The starting design is a 68-residue minibinder directed at a gamma-glutamyl-gamma-aminobutyrate hydrolase family protein from Fusobacterium, or possibly one domain of it. All structures and outcomes here come from a structure prediction model rather than from measurement, and real binding may differ.

Target sequence: MTINKCCFSGNLYQDIDTQVLNVNGHHPSNIARDELYHSVIIEKNSFLYKVFKSTKISVNSFHHQAIKNIGQNLIISAKSQDGIIEAIESSDIHSHFILAVQWHPENLKTKYLEFLNIFKVFIEASQK

Starting binder sequence: MKFVKVKRDDDGNPFAVLKTENALLILSVEDIDEDDFQKALEEDSPEILSNPASKELVKLMIKAKKAL

Structure prediction before any mutation:
Amino acid sequence: MTINKCCFSGNLYQDIDTQVLNVNGHHPSNIARDELYHSVIIEKNSFLYKVFKSTKISVNSFHHQAIKNIGQNLIISAKSQDGIIEAIESSDIHSHFILAVQWHPENLKTKYLEFLNIFKVFIEASQK
Amino acid sequence: MKFVKVKRDDDGNPFAVLKTENALLILSVEDIDEDDFQKALEEDSPEILSNPASKELVKLMIKAKKAL
């Protein structure tokens, strides 16, 4: 399902940079991008649930971009616990793959291998 | 694979729209030179990118593409 955990754990721990944590709501410089900050609640019937196999995951966050309105044929697939939309996806994702996330899985993937799966499913959909 | 554009939210944070014929992935990302990103993907050459986060994203996409 994912990259071999043993290989990644043994090979990647040396690549984690030490960064100073700084809480800045507007310009999150100096915040460690590989640190988990808050939880998102994943809709059980969503494609995103199939990716993570959990209704709750922890993610990074630097700024909260508020999605106020979603387009037609889109569903909300994750929200923070305070109700901010964190992910959206197409309602018929197998016919028309659209996935958007507010967190930074590219910065988490070395430390938390499950975030690689977002990129794998995008590539798989791209090859249909 | 086509890297379509980099946009900025109201707080100035960049995000990317990654688009192929059959799929759309939208991510928050660091600043990316769009032309260099596209070239790196087409040529499997992440080393031409100077931004470490962009380089890691391209490496990941190349690796996932080969695994499929």

The binder's third strand pairs with a target strand, its L24 and I26 forming backbone hydrogen bonds with target F97, L99 and V101. Binder A23, L25 and L27, along with L57 and L60 of the second helix, lie against a largely hydrophobic target surface that includes F119 and F122. At the margins, binder T20 hydrogen-bonds to target S126, and binder E30 forms a salt bridge with target R33.

Every edit is to the binder, and each variant is built on and compared with the working design, the best so far.

## Variant 1: L18M

L18M is predicted to make the binder bind better. In the second strand, leucine touches target F122, whereas methionine reaches both F119 and F122, perhaps because its flexible, unbranched chain fits more easily between aromatic rings. The pose shifts, and binder N13 gains a hydrogen bond to target Q65. The edit is carried forward.

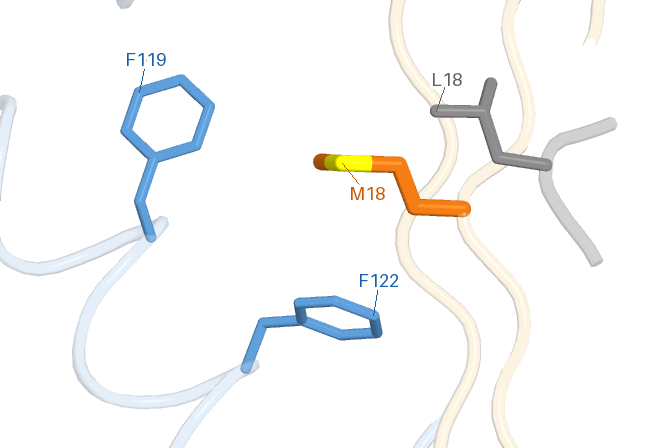
L18M beside target F119 and F122, with the old binder laid onto the new pose, the old side chain gray, the new one orange and target residues blue. Only one of the repeated predictions is pictured each time, with dashes for its possible hydrogen bonds; the description keeps to bonds found in a majority of the models.

## Variant 2: T20S, L25I, L27I, A53R

With T20S, L25I, L27I and A53R, the predicted association is strongly disfavored, and no reliable pose emerges. In the working design, binder L25 contacts target L99, I118, F119 and F122, while binder L27 contacts target P105 and F119. Isoleucine branches nearer the backbone and may fit these sites poorly, although the changes beside target S126 (T20S) and R33 (A53R) could also contribute.

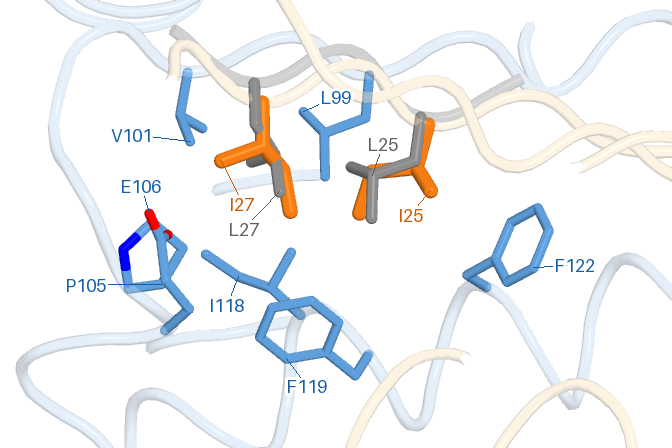
L25I and L27I among target L99, P105, I118, F119 and F122.

## Variant 3: A23V, L25K, S28M, L60P

Applied together, A23V, L25K, S28M and L60P heavily disfavor predicted binding, leaving the binder's placement uncertain. Each is a plausible cause. Valine adds bulk against target F97, F122 and A125, lysine brings charge into a hydrophobic site, methionine cannot replace serine's side-chain hydrogen bonding at target Q102, and proline may break the second helix.

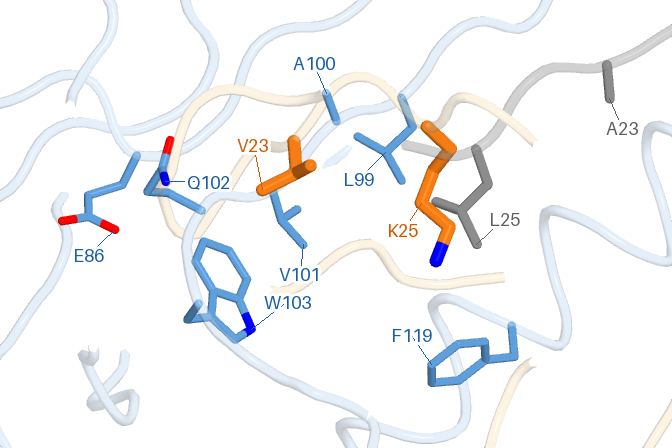
L25K and A23V, laid onto the earlier design's pose, with target L99, V101 and F119.

## Variant 4: F15Y, K19R, S54Y, A64V

Against the working design, F15Y, K19R, S54Y and A64V give stronger predicted binding. Binder R19 hydrogen-bonds to target N4, where lysine rested on target I3. Binder V64 packs against target F122, where alanine only grazed target I123. Binder Y15 keeps its predecessor's contact with target F8, and binder Y54 brushes target R33 and H104. Binder E30 also trades its salt bridge for hydrogen bonds to target H64. No single edit can be credited, and all four are kept.

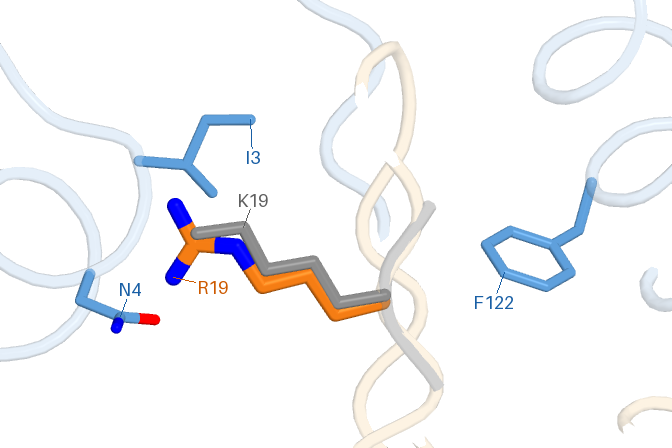
K19R near target I3, N4 and F122.

## Variant 5: A23G, L24V

A23G and L24V yield a binder predicted to be looser. Without alanine's methyl group, position 23 only skims target F97, F122 and S126. Valine at 24 preserves the strand pairing and the contact with target I98 but loses target I3. Thinner packing may explain the decline, though the two edits cannot be separated.

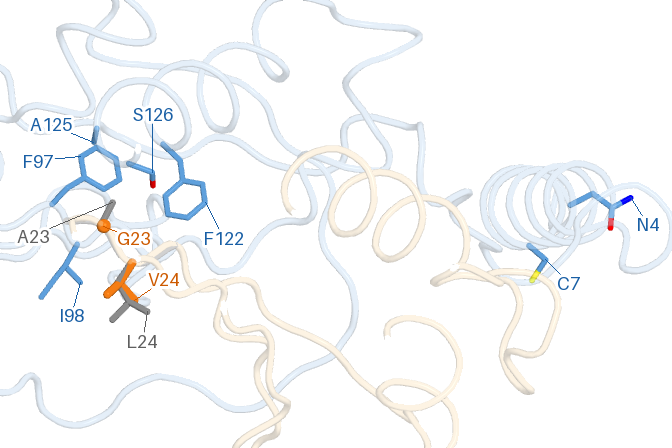
L24V and A23G with target F97, I98, F122, A125 and S126.

## Variant 6: R19K, A23I

R19K and A23I are expected to make binding much worse, and the model finds no dependable pose. Binder R19 and its hydrogen bond to target N4 are gone, but earlier designs docked with lysine there. The likelier cause is therefore isoleucine crowding the space among target F97, F122 and A125.

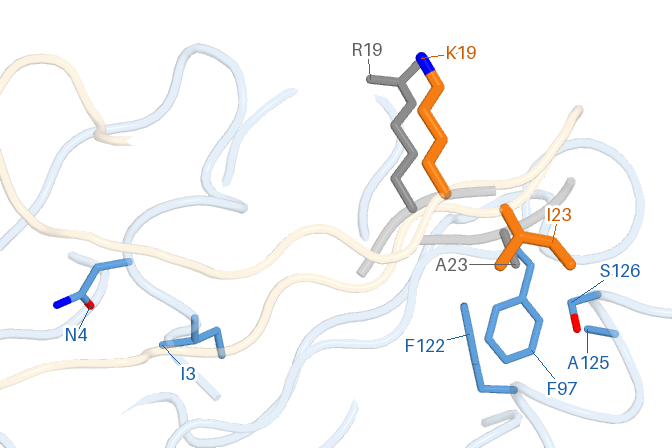
A23I and R19K with target I3, N4, F97, F122 and A125.

## Variant 7: L57P

For the binder carrying L57P, the computed association is far less favorable, with no settled pose. Binder L57 lies in the second helix, against target E106. Proline lacks the backbone hydrogen that helical bonding needs, so the damage probably extends beyond this contact to the shape of the helix.

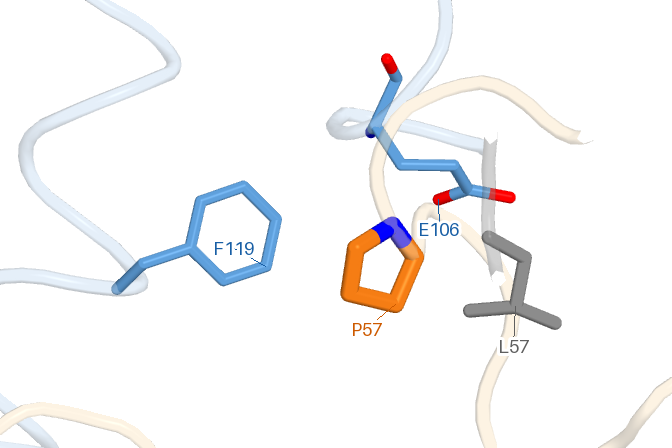
L57P, laid onto the earlier design's pose, with target E106 and F119.

## Variant 8: A23S, L25I, A53M, A67I

A23S, L25I, A53M and A67I sharply disfavor binding in the model, which cannot place the binder reliably. Serine adds a hydroxyl to the mostly nonpolar site beside target F97 and F122. The other edits reshape the contact with target L99 and F119 (L25I) and add bulk near target R33 (A53M) and I123 (A67I). L25I also appears in variant 2, which makes it suspect without isolating it.

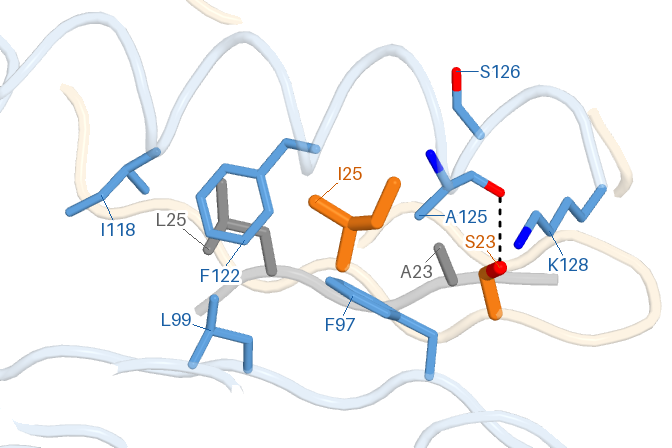
L25I and A23S with target F97, L99, I118, F122 and A125.

## Variant 9: M18I, A23E, E30A, A67E

M18I, A23E, E30A and A67E give far weaker predicted binding than the working design, without a trustworthy pose. Glutamate at 23 would press a charge against target F97 and F122, a likely penalty. Alanine at 30 cannot make the side-chain hydrogen bonds to target H64 and Q65. Branching beside target F122 (M18I) and charge near target I123 (A67E) may add to the loss.

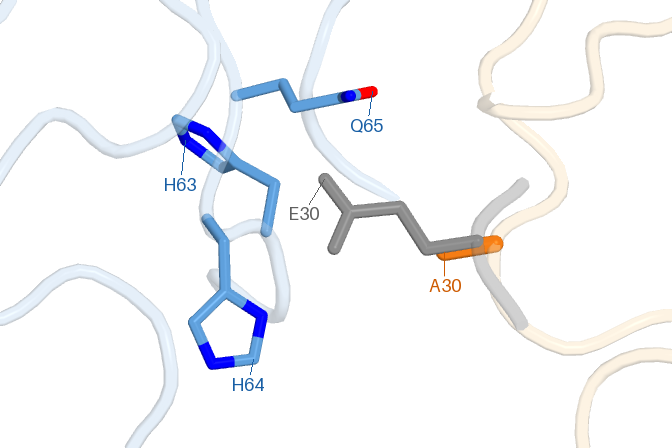
E30A, laid onto the earlier design's pose, with target H63, H64 and Q65.

## Variant 10: L27I

L27I yields a looser binder in the prediction. Isoleucine touches target P105 and F119 just as leucine does, so the contacts alone do not explain the result. Since the two are isomers, the site presumably prefers leucine's shape. The decline is milder than in variant 2, suggesting that other edits contributed there.

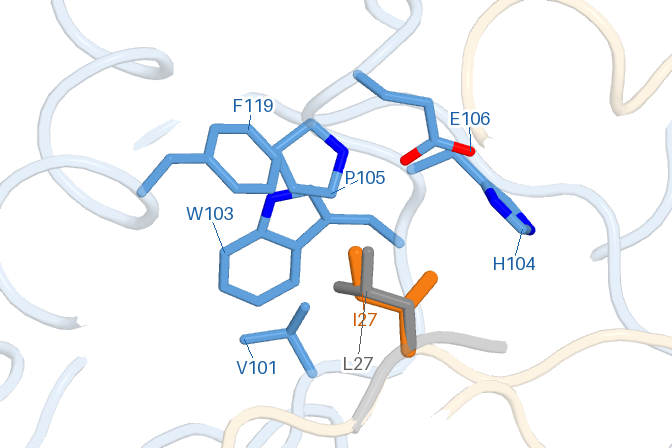
L27I with target V101, P105, E106 and F119.

## Variant 11: F3E, I48A

F3E and I48A are predicted to improve binding. Neither position, in the first strand and a loop respectively, touches the target consistently before or after, and binder N13 even loses some packing against target Q65. The contacts offer no explanation, though an effect on the binder's own fold is possible. Both edits join the working design.

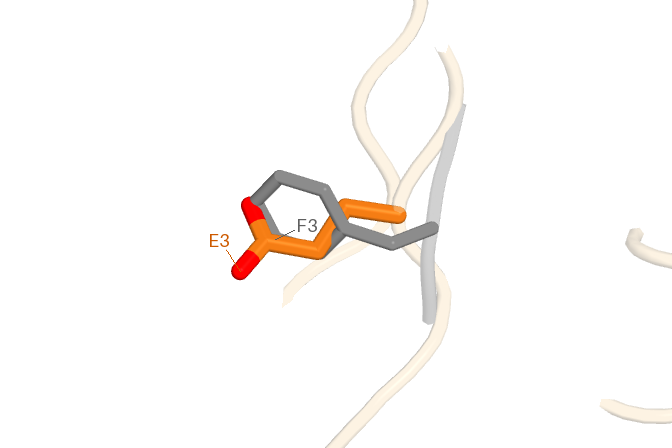
F3E, with no target residue close enough to be drawn.

## Variant 12: A23L, V64I

With A23L and V64I, the modelled association is strongly disfavored, and no convincing pose remains. Both edits enlarge side chains that already rest on target F122, so overcrowding is plausible. Every larger residue tried at binder position 23 has accompanied a loss of the pose, though always alongside other edits.

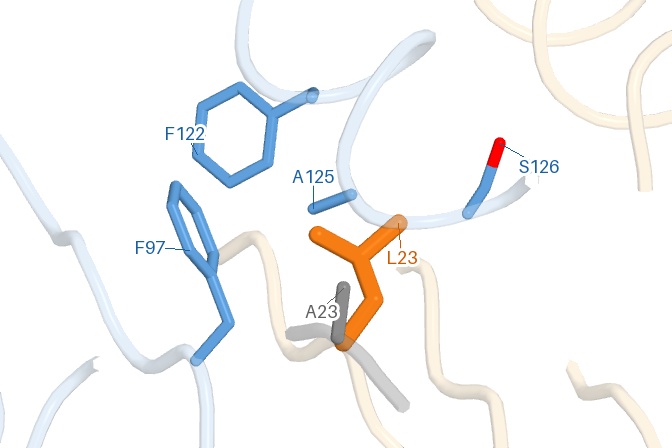
A23L with target F97, F122, A125 and S126.

## Variant 13: D9Q, T20W, E56G, L60F

D9Q, T20W, E56G and L60F greatly disfavor predicted binding. Binder W20 still touches target S126 but lacks threonine's hydrogen bond. Binder G56 loses target E106 and may loosen its helix. Binder F60 keeps target F119 while exchanging E106 and K109 for F122 and I123. Binder Q9 only brushes target T2, where aspartate packed against it. Hydrogen bonds to target K128 and H64 also disappear, so the cost may be spread widely.

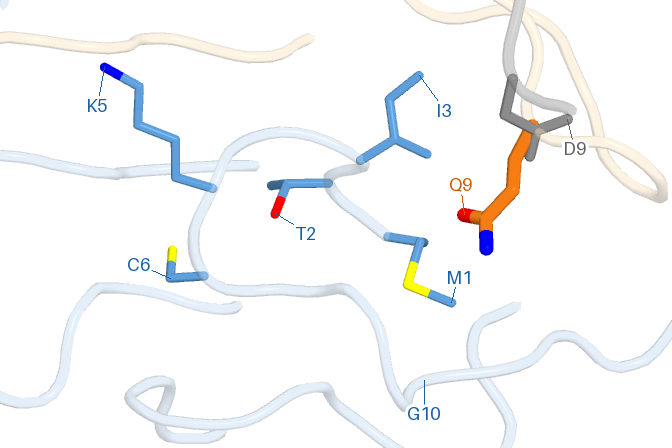
D9Q near target T2, I3 and G10.

## Variant 14: D11Q

D11Q and the working design are about equivalent in predicted binding. This loop aspartate has no lasting target contact, and glutamine merely grazes target G10, N11 and L12. Charge seems to matter little at so peripheral a position, and the edit is not retained.

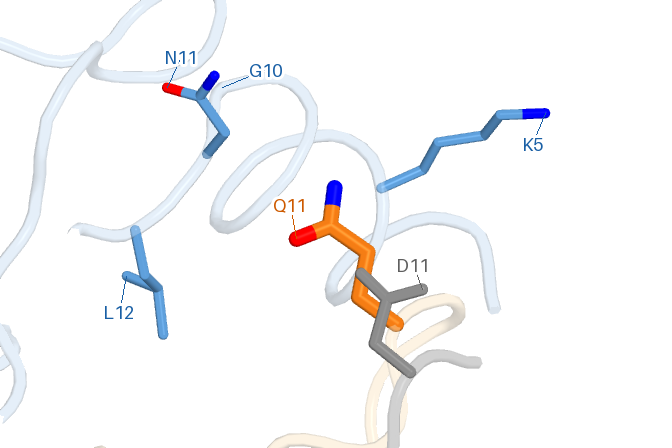
D11Q near target G10, N11 and L12.

## Variant 15: L27A

L27A yields a much looser binder in the model. Alanine loses target P105 and F119 and only just reaches target V101. The pose shifts, and neighboring binder S28 loses its hold on target Q102. Taken with L27I, this suggests that the site needs both leucine's volume and its shape.

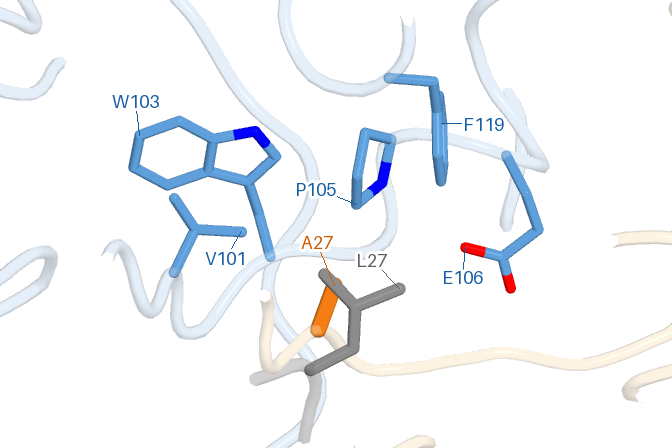
L27A with target V101, P105 and F119.

## Variant 16: N22I

N22I makes little difference to predicted binding. Asparagine at this loop position hydrogen-bonds to the backbone of target K128 and pairs, backbone to backbone, with target F97. Isoleucine instead lies against target A125, S126 and K128. The new packing may offset the lost bonds, and the working design keeps asparagine.

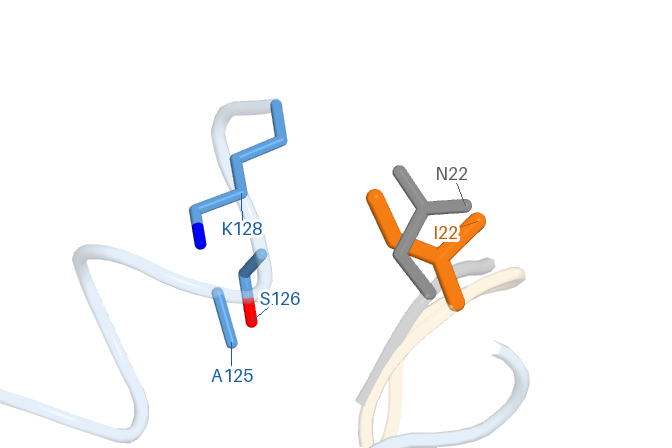
N22I with target A125, S126 and K128.

## Variant 17: L24E, E30V

For the binder carrying L24E and E30V, the predicted association is on par with the working design. Like valine in variant 5, glutamate at 24 loses target I3 but keeps I98 and the backbone pairing. Valine at 30 gives up the hydrogen bonds to target H64 and Q65. Unless the edits compensate for each other, neither original side chain is essential, which casts more suspicion on the edits at position 23 in variants 5 and 9. Neither change is adopted.

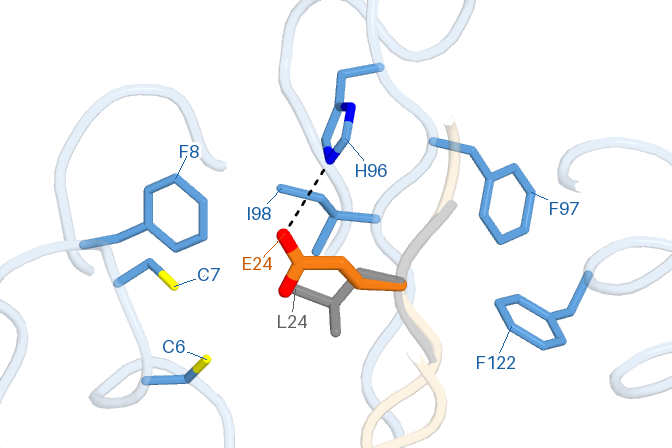
L24E with target F8, H96, F97 and I98.

## Variant 18: A53E

A53E is roughly binding-neutral in the prediction. Glutamate keeps alanine's packing and backbone hydrogen bond with target R33 but forms no salt bridge, despite the opposite charges. That bond does not require a particular side chain, which may explain the tolerance. The edit is left out.

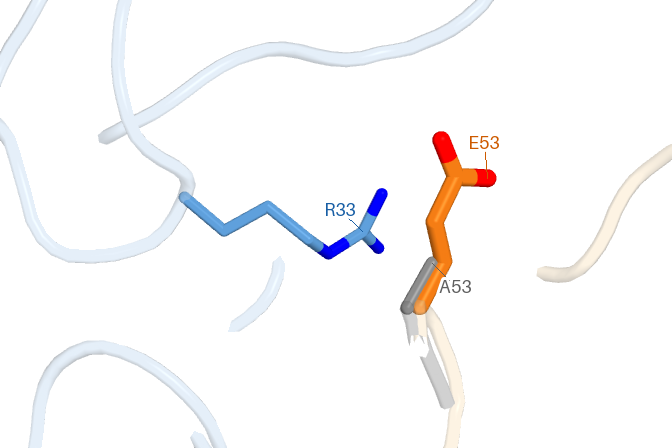
A53E beside target R33.

## The final design and the target's preferences

The best design overall is variant 11, which carries F3E, F15Y, L18M, K19R, I48A, S54Y and A64V. Its interface is confidently modelled, and its predicted binding is far better than that of the starting design.

Final binder sequence: MKEVKVKRDDDGNPYAVMRTENALLILSVEDIDEDDFQKALEEDSPEALSNPAYKELVKLMIKVKKAL

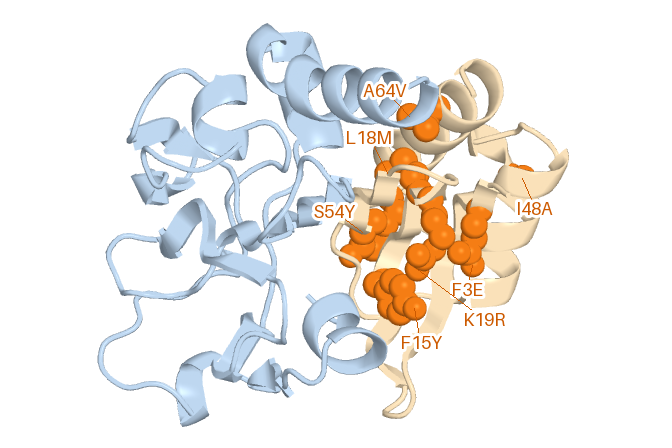
The final complex, with the target pale blue, the binder pale orange and side chains that differ from the start as orange spheres.

The predictions favor a binder that pairs its backbone, through positions 24 and 26, with target F97, L99 and V101, and fits nonpolar side chains closely around target F119 and F122. The clearest preferences, each from a single edit, are methionine over leucine at binder position 18, leucine over isoleucine or alanine at 27, and leucine over proline at 57. Combined edits suggest keeping a small, nonpolar alanine at 23 and leucine at 25. Binder L60 and V64 complete the hydrophobic face, while binder T20 and S28 supply hydrogen bonds to target S126 and Q102, though none of these is tested alone.

Binder positions 11, 22 and 53, and probably the side chains at 24 and 30, leave room for change. The predictions argue against proline in the second helix, any shrinking or branching near the backbone at 27 and, less certainly, isoleucine or charge at 25 and any departure from alanine at 23.